# Editing a nanobody against the sporulation protein YabP

A valine on a β-strand of YabP, a sporulation protein from Eubacteriales, lay against several side chains of the starting nanobody, in a site otherwise rich in acids and amides. All structures and effects on binding described here were computed, and none was tested in a laboratory.

Target sequence, possibly a single domain: MKNEEYRRMDLAPHNVILENREHLSVSGVSEVISFDENQVSLVTSMGILTVGGQQLHVEKLNLEVGEIAIAGQIEAMVYEEDQLRRRGFWSRLF

Starting nanobody: QVQLQESGGGLVQAGGSLRLSCAASGSSISNGIVGWYRQAPGKQREFVAISNARYASFAGSVKGRFTISRDNAKNTVYLQMNSLEPEDTAVYYCNVTLGGANYWGQGTQVTVSA

Predicted complex (target, then binder):
């Protein structure tokens, strides 16, 4: 039997795949904070990610596996500063 | 709860400048993701700019003319708009994503005359 710890860790990876600035696939998503035609904000395992653009719409959403697919004109992607993760990293090394 | 109020809009001649303010109350937005959007009459709202605490990105139509700055002591983010064109005429909205929540302001009118 496989280790339960490994299965839970495998459900957390965050990846971003942007094709032609028109199709965006995001994994490691735990929550959709907001969504409209200009802006999508997501809670990811690597922090809050906000996507800006035009004519944005959801093609697929499966939060049980933490995945979302967004289509439209993708113009920007910005992460919130991950201060807790950076601080935790240093405290573990020292 | 965060509440946002835009200000600084008005009437300006083409080639002129305006600075818009997005003042926040409730919680500090210093670590938030701040966006600027605009909507002209009869058009869809469009992306203008987005920033975190250190980096900003702009729509191509405004790149090189608009910049973002922050005054954390006043809990306010600014959009500096230079070399304005009539096509920049719109209601401008700020948006903040912070702490798992998203907030919109009510907008401020910018009118650029030829």
């Amino acid at each position: 039997m496989k280790n339960e710890e490994y299965r839970r860790m495998d459900l957390a990876p965050h990846n971003v795949i942007l094709e032609n600035r028109e199709h965006l696939s995001v994994s490691g998503v735990s929550e959709v904070i907001s969504f409209d035609e200009n802006q999508v904000s997501l809670v990811t395992s690597m922090g809050i990610l906000t996507v800006g653009g035009q004519q944005l719409h959801v093609e697929k959403l499966n939060l049980e596996v933490g995945e979302i697919a967004i289509a439209g004109q993708i113009e920007a992607m910005v992460y919130e500063e991950d201060q807790l993760r950076r601080r935790g990293f240093w405290s573990r090394l020292f | 709860q965060v509440q946002l109020q835009e200000s600084g809009g008005g009437l300006v001649q083409a080639g002129g400048s305006l600075r818009l303010s997005c003042a926040a109350s409730g919680s500090s937005i210093s670590n938030g993701i701040v966006g600027w959007y605009r909507q002209a009459p009869g058009k869809q709202r469009e992306f203008v700019a987005i920033s975190n605490a250190r980096y900003a990105s702009f729509a191509g139509s405004v790149k090189g003319r608009f910049t973002i700055s922050r005054d954390n002591a006043k809990n306010t983010v600014y959009l500096q708009m230079n070399s304005l064109e009539p096509e920049d005429t719109a209601v401008y909205y700020c948006n903040v994503t912070l702490g798992g929540a998203n907030y919109w302001g009510q907008g401020t009118q910018v009118t650029v005359s030829a």

Residues are numbered sequentially along each chain, not by an antibody scheme. The valine, target V78, met nanobody I33 of CDR1 and I50 and N52 of CDR2. Framework residues Y37 and R45 lay against target N38, while CDR3 reached target I33, S34, Q39 and S41. Each variant was made by editing the baseline, the best design so far, and was compared with it.

## 1. N95→T

N95, at the start of CDR3, only grazed target Q39. With this edit, predicted affinity rose sharply, and the variant became the baseline.

Threonine grazed Q39 too, but contacts shifted elsewhere. Hydrogen bonds involving backbone atoms formed from nanobody Y37, F47 and G99 to target N38, Q54 and E80, respectively. Nanobody R45 lost its salt bridge to target D36, and packing against target Y79 and G52 was lost. Threonine favors β-strands and may have helped indirectly by settling the base of the loop.

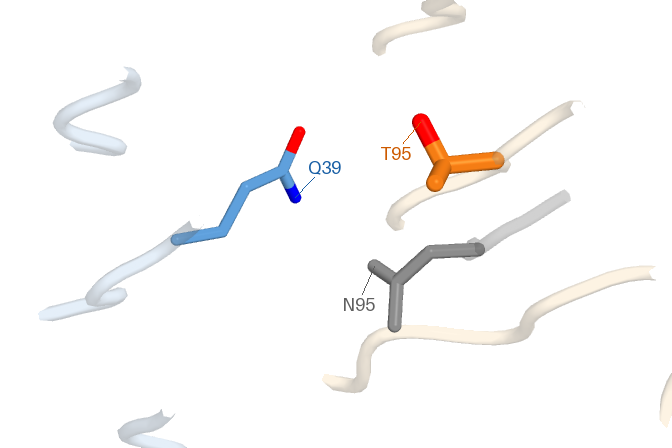
N95→T is shown near target Q39, with the old side chain gray, the new one orange and target residues blue. The close-ups each come from a single predicted structure, whose polar contacts are dashed; a bond that most other predictions lack is treated as absent in the text.

## 2. N52→T/L98→F

N52 in CDR2 lightly touched target V78 and Y79, and L98 in CDR3 brushed target E80. The edited binder was predicted to bind far worse.

The model could not place it reliably, leaving no new contacts to interpret. Either branching at position 52 or an aromatic ring at 98 could have disturbed the fit.

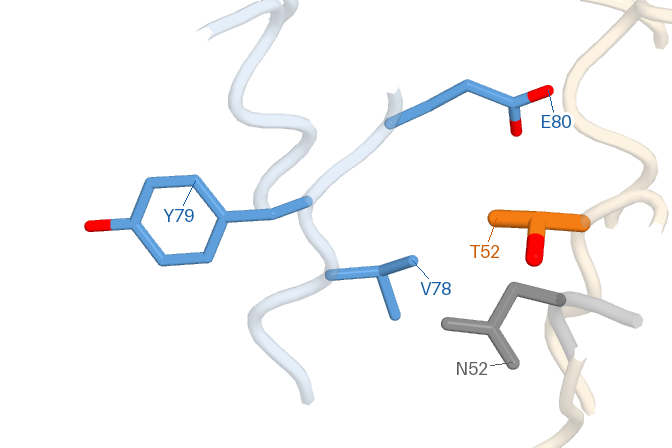
N52→T is shown with target V78, Y79 and E80.

## 3. R54→S/G99→N

R54 in CDR2 made marginal contact with target E81, and the backbone of G99 in CDR3 hydrogen-bonded to target E80. Under these edits, computed affinity moved upward, and both were carried forward.

S54 formed a hydrogen bond to E81, and N99 kept the backbone bond to E80. Nanobody N31 and Y55 also settled against target Q83 and V78, respectively. A short polar side chain may have met E81 more readily than a flexible arginine, although the variant did not separate the edits.

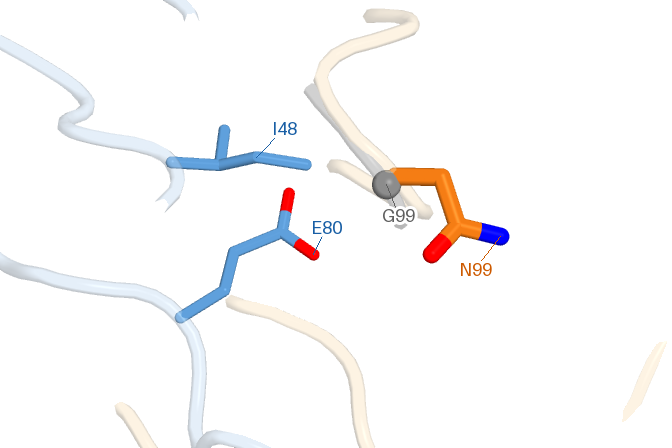
G99→N is shown with target I48 and E80.

## 4. L98→K

L98 in CDR3 lay at the fringe of target E80. Predicted affinity after the edit stood far below that of the baseline.

Lysine remained just as peripheral and gained no salt bridge to the glutamate. These contacts did not explain the loss.

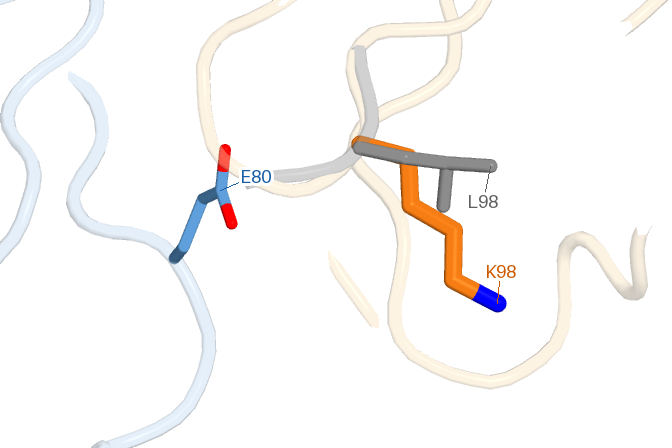
L98→K is shown beside target E80.

## 5. N31→W

N31 in CDR1 rested against target Q83 and hydrogen-bonded to target R86. With tryptophan there, affinity was expected to fall steeply.

No dependable binding geometry emerged. The large indole ring may have been hard to accommodate beside this polar stretch of the target.

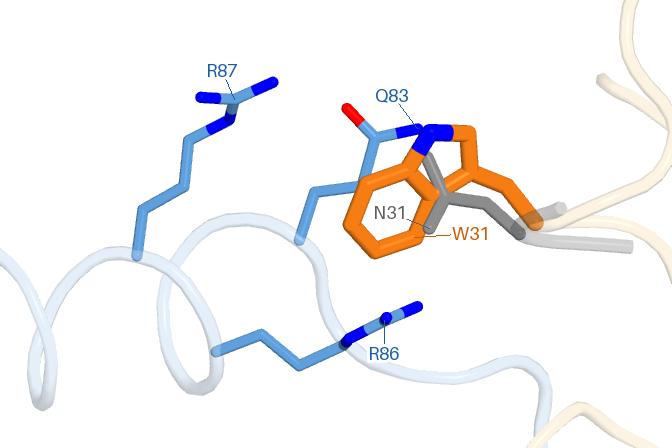
N31→W, laid onto the earlier design's pose, is shown with target Q83, R86 and R87.

## 6. S57→E/T95→K

S57 in CDR2 skimmed target E75 and A76, while T95 in CDR3 skimmed target Q39. The variant ended up binding much worse in the prediction.

Its position on the target was uncertain. Glutamate may have been repelled by E75, or lysine may have been too long for the base of CDR3; neither edit was tested alone.

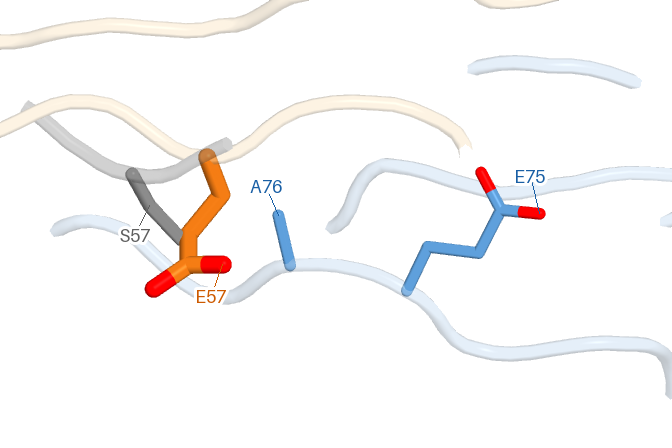
S57→E is shown with target E75 and A76.

## 7. S57→I/G100→S

S57 had only slight contact with target E75 and A76, whereas the backbone of G100 in CDR3 hydrogen-bonded to target S34, S41 and E80. Under this pair, modelled affinity dropped sharply.

The complex could not be modelled with confidence. Glycine allows close approach and unusual backbone angles, so even serine might have disrupted those bonds. Added bulk at position 57, shared with variant 6, was another possible cause.

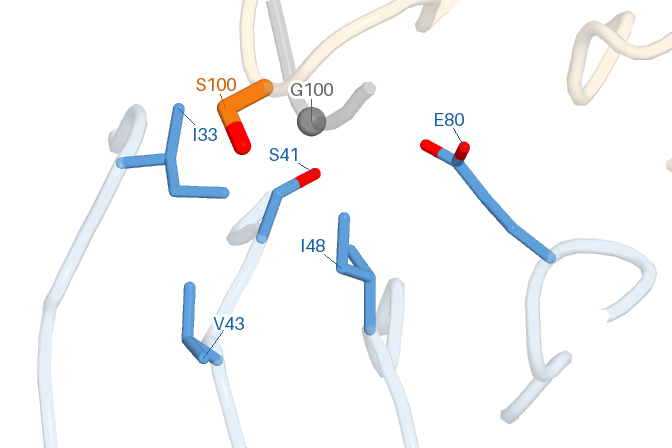
G100→S, laid onto the earlier design's pose, is shown with target I33, S41, V43, I48 and E80.

## 8. A101→R/N102→A

In CDR3, A101 grazed target I33, and N102 hydrogen-bonded to target S34 and Q39. Predicted affinity after these edits stood above that of the baseline, and the variant replaced it.

R101 lightly touched target I33 and S34, while A102 kept only faint contact with S34 and Q39. Nanobody A53 and S54 lost their packing and hydrogen bond, respectively, with target E81, and W104 lost its hydrogen bond to target D36. The contacts thus offered no explanation for the gain, which could not be assigned to either edit.

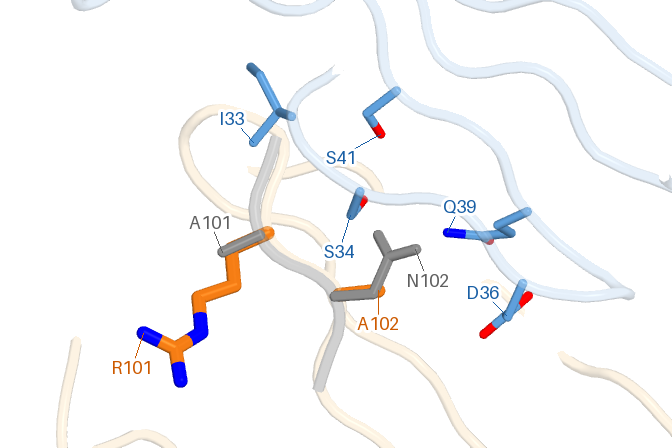
A101→R and N102→A are shown with target I33, S34, D36, Q39 and S41.

## 9. N31→F/T95→W

N31 now only brushed target E81 and Q83, and T95 still grazed target Q39. With aromatic residues at both positions, affinity was predicted to decrease greatly.

The model found no convincing placement. Crowding at either position was plausible, since bulky replacements there had also accompanied the losses in variants 5 and 6.

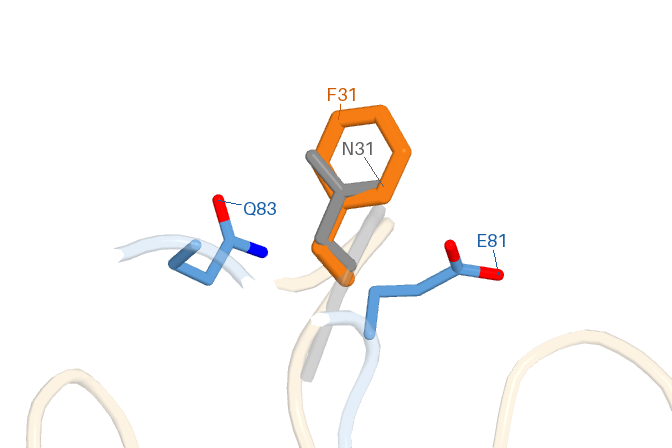
N31→F, laid onto the earlier design's pose, is shown with target E81 and Q83.

## 10. N31→T/R101→T

N31 lay loosely beside target E81 and Q83, and R101 beside target I33 and S34. The edited nanobody was predicted to bind about as well as before, and the baseline was retained.

T31 brushed target E80, E81, Q83 and R86, while T101 touched only target I33, and lightly. Both positions appeared to accept a small polar residue, and the arginine's charge seemed dispensable.

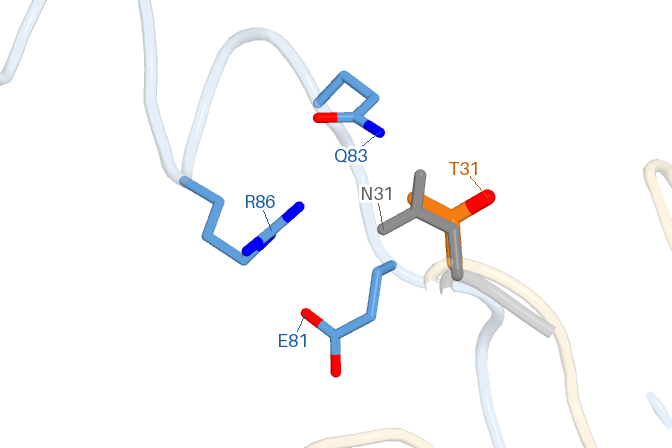
N31→T is shown with target E81, Q83 and R86.

## 11. G32→A

G32 in CDR1 had no persistent contact with the target. Under this edit, computed affinity hardly moved, and glycine was kept.

Alanine made no lasting contact either. The loop apparently had room for a methyl group that contributed nothing to the interface.

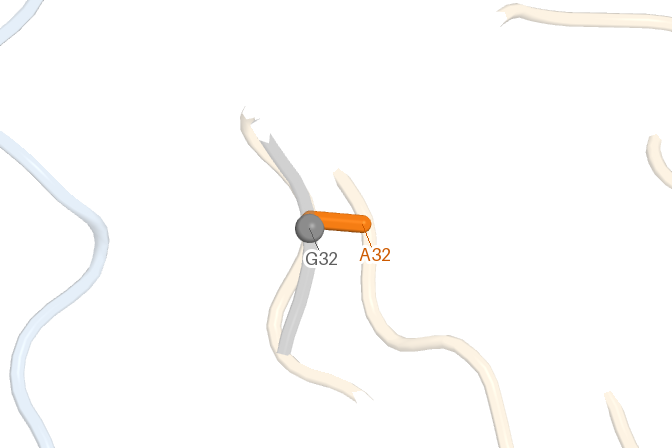
G32→A is shown with no target residue close enough to be drawn.

## 12. I50→R/Y55→T

I50 and Y55, both in CDR2, lay against target V78. Predicted affinity after their replacement stood far below that of the baseline.

No trustworthy arrangement of the complex was obtained. Arginine brought charge to a nonpolar contact and threonine removed an aromatic surface, so either could have spoiled the hydrophobic cover over V78.

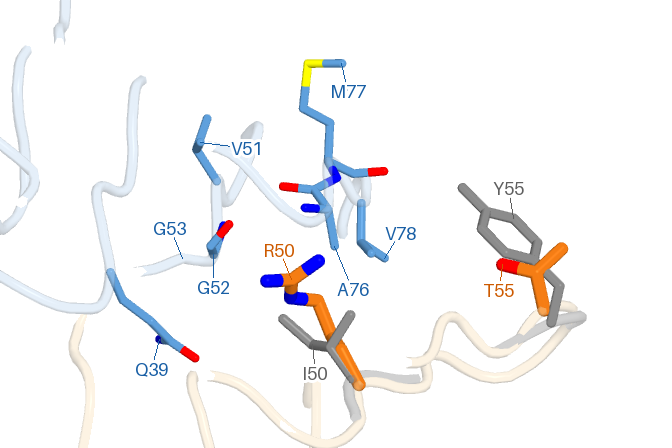
I50→R and Y55→T, laid onto the earlier design's pose, are shown with target Q39, V51, G52, G53, A76, M77 and V78.

## 13. L98→K

The edit from variant 4 recurred on a baseline now carrying R101 and A102, with L98 still grazing target E80. This time affinity was expected to stay about the same, and leucine was retained.

Lysine again touched E80 only marginally. The differing outcomes might have reflected the altered CDR3 or variability in the prediction; in neither case did the nearby opposite charge bring a benefit.

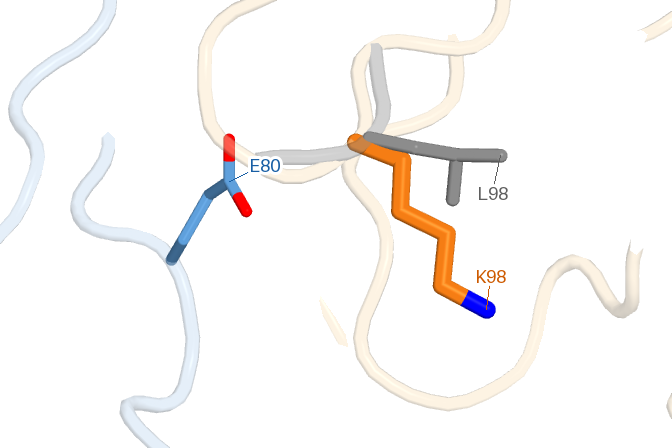
L98→K is shown next to target E80.

## 14. I33→L/R101→T

Nanobody I33 in CDR1 sat against target T50, V78 and E80, while R101 brushed target I33 and S34. This variant ended up with weaker predicted binding.

L33 met the same partners as isoleucine, and T101 grazed target I33. Because R101→T had been tolerated in variant 10, leucine was the likelier cause, though it was not tested alone. Isoleucine's β-branched shape may have fitted this surface more closely.

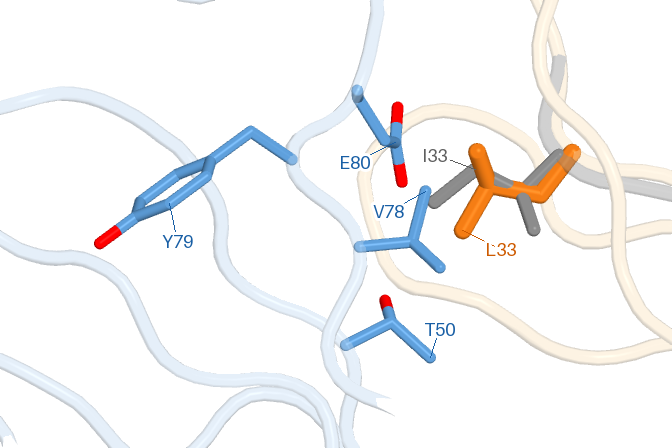
I33→L is shown with target T50, V78, Y79 and E80.

## 15. N99→G

N99 in CDR3 hydrogen-bonded to target E80 through its backbone. Under this return to the starting residue, modelled affinity stayed roughly level, and asparagine remained in the baseline.

Glycine preserved the bond, which needed no side chain. This pointed toward R54→S as the useful edit in variant 3, but only tentatively, since the baseline had changed and S54 had lost its bond to target E81.

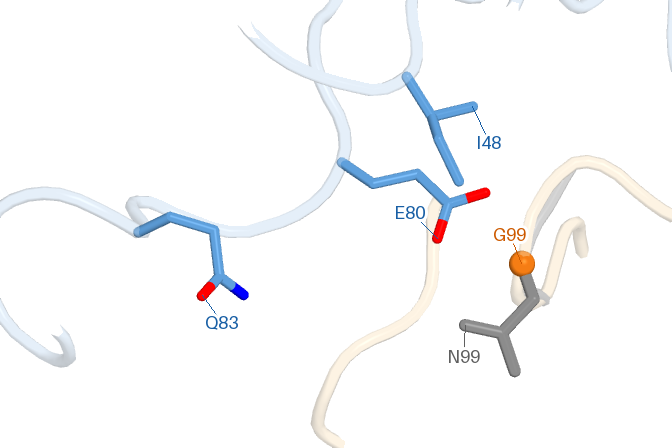
N99→G is shown with target I48, E80 and Q83.

## 16. N31→S

N31 in CDR1 made light contact with target E81 and Q83. Predicted affinity after the edit stood about level with that of the baseline, which was kept.

Serine brushed target E80 and E81. Together with the earlier variants, this suggested that position 31 tolerated small polar residues but not large rings.

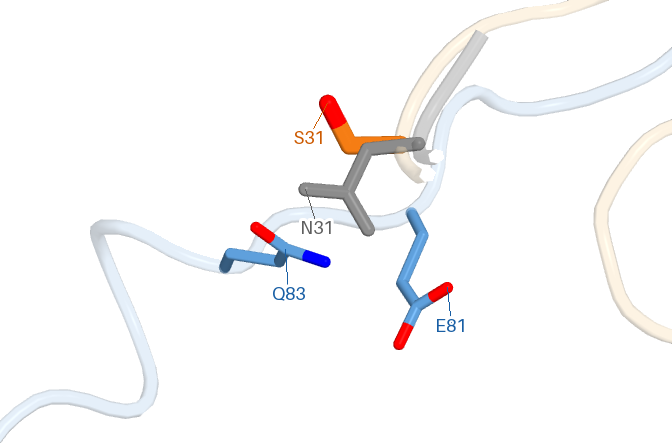
N31→S is shown with target E81 and Q83.

## The best design and what the target favored

Variant 8 was the best design, carrying R54→S/N95→T/G99→N/A101→R/N102→A. Its interface was modelled with confidence, and its predicted binding was far better than that of the starting nanobody.

Final sequence: QVQLQESGGGLVQAGGSLRLSCAASGSSISNGIVGWYRQAPGKQREFVAISNASYASFAGSVKGRFTISRDNAKNTVYLQMNSLEPEDTAVYYCTVTLNGRAYWGQGTQVTVSA

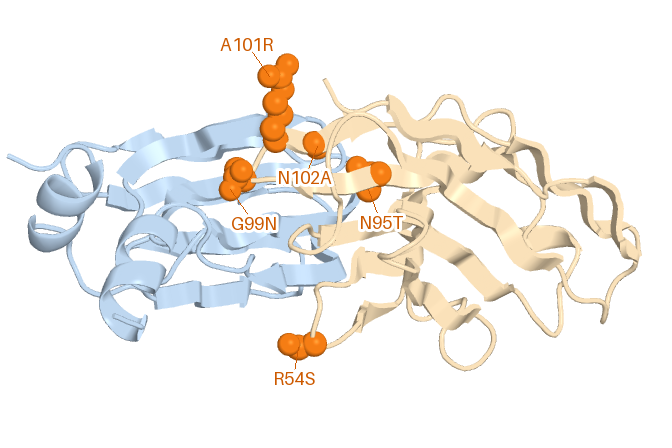
The whole final complex is shown with the target pale blue, the binder pale orange and side chains that differ from the start as orange spheres.

The predictions favored hydrophobic cover over target V78, supplied by nanobody I33, I50 and Y55, with N52 alongside, hydrogen-bonding to the backbone of target Y79. Isoleucine appeared preferable to leucine at position 33. In CDR3, the backbone of residues 99 and 100 engaged target E80, and G100 also bonded to target S34 and S41, arguing for glycine there. Threonine at 95 gave the only gain traced to a single edit, and T97 hydrogen-bonded to target Q39.

The framework, which was never edited, carried the rest. Nanobody Y37, R45 and W104 gathered around target N38, with Y37 also bonding to Q39. Nanobody F47 lay against target G53, E75 and A76 and made a backbone bond to Q54, while nanobody Q44 met target Q55.

Elsewhere, the predictions favored small polar residues at nanobody positions 31 and 57, and possibly 54, and allowed some latitude at 32, 99 and 101. They gave no reward for lysine beside target E80. They argued against an aromatic ring at 31 and, on the less certain evidence of paired edits, against bulk at 57 or 95, a side chain at 100, and charge or lost hydrophobic surface over target V78.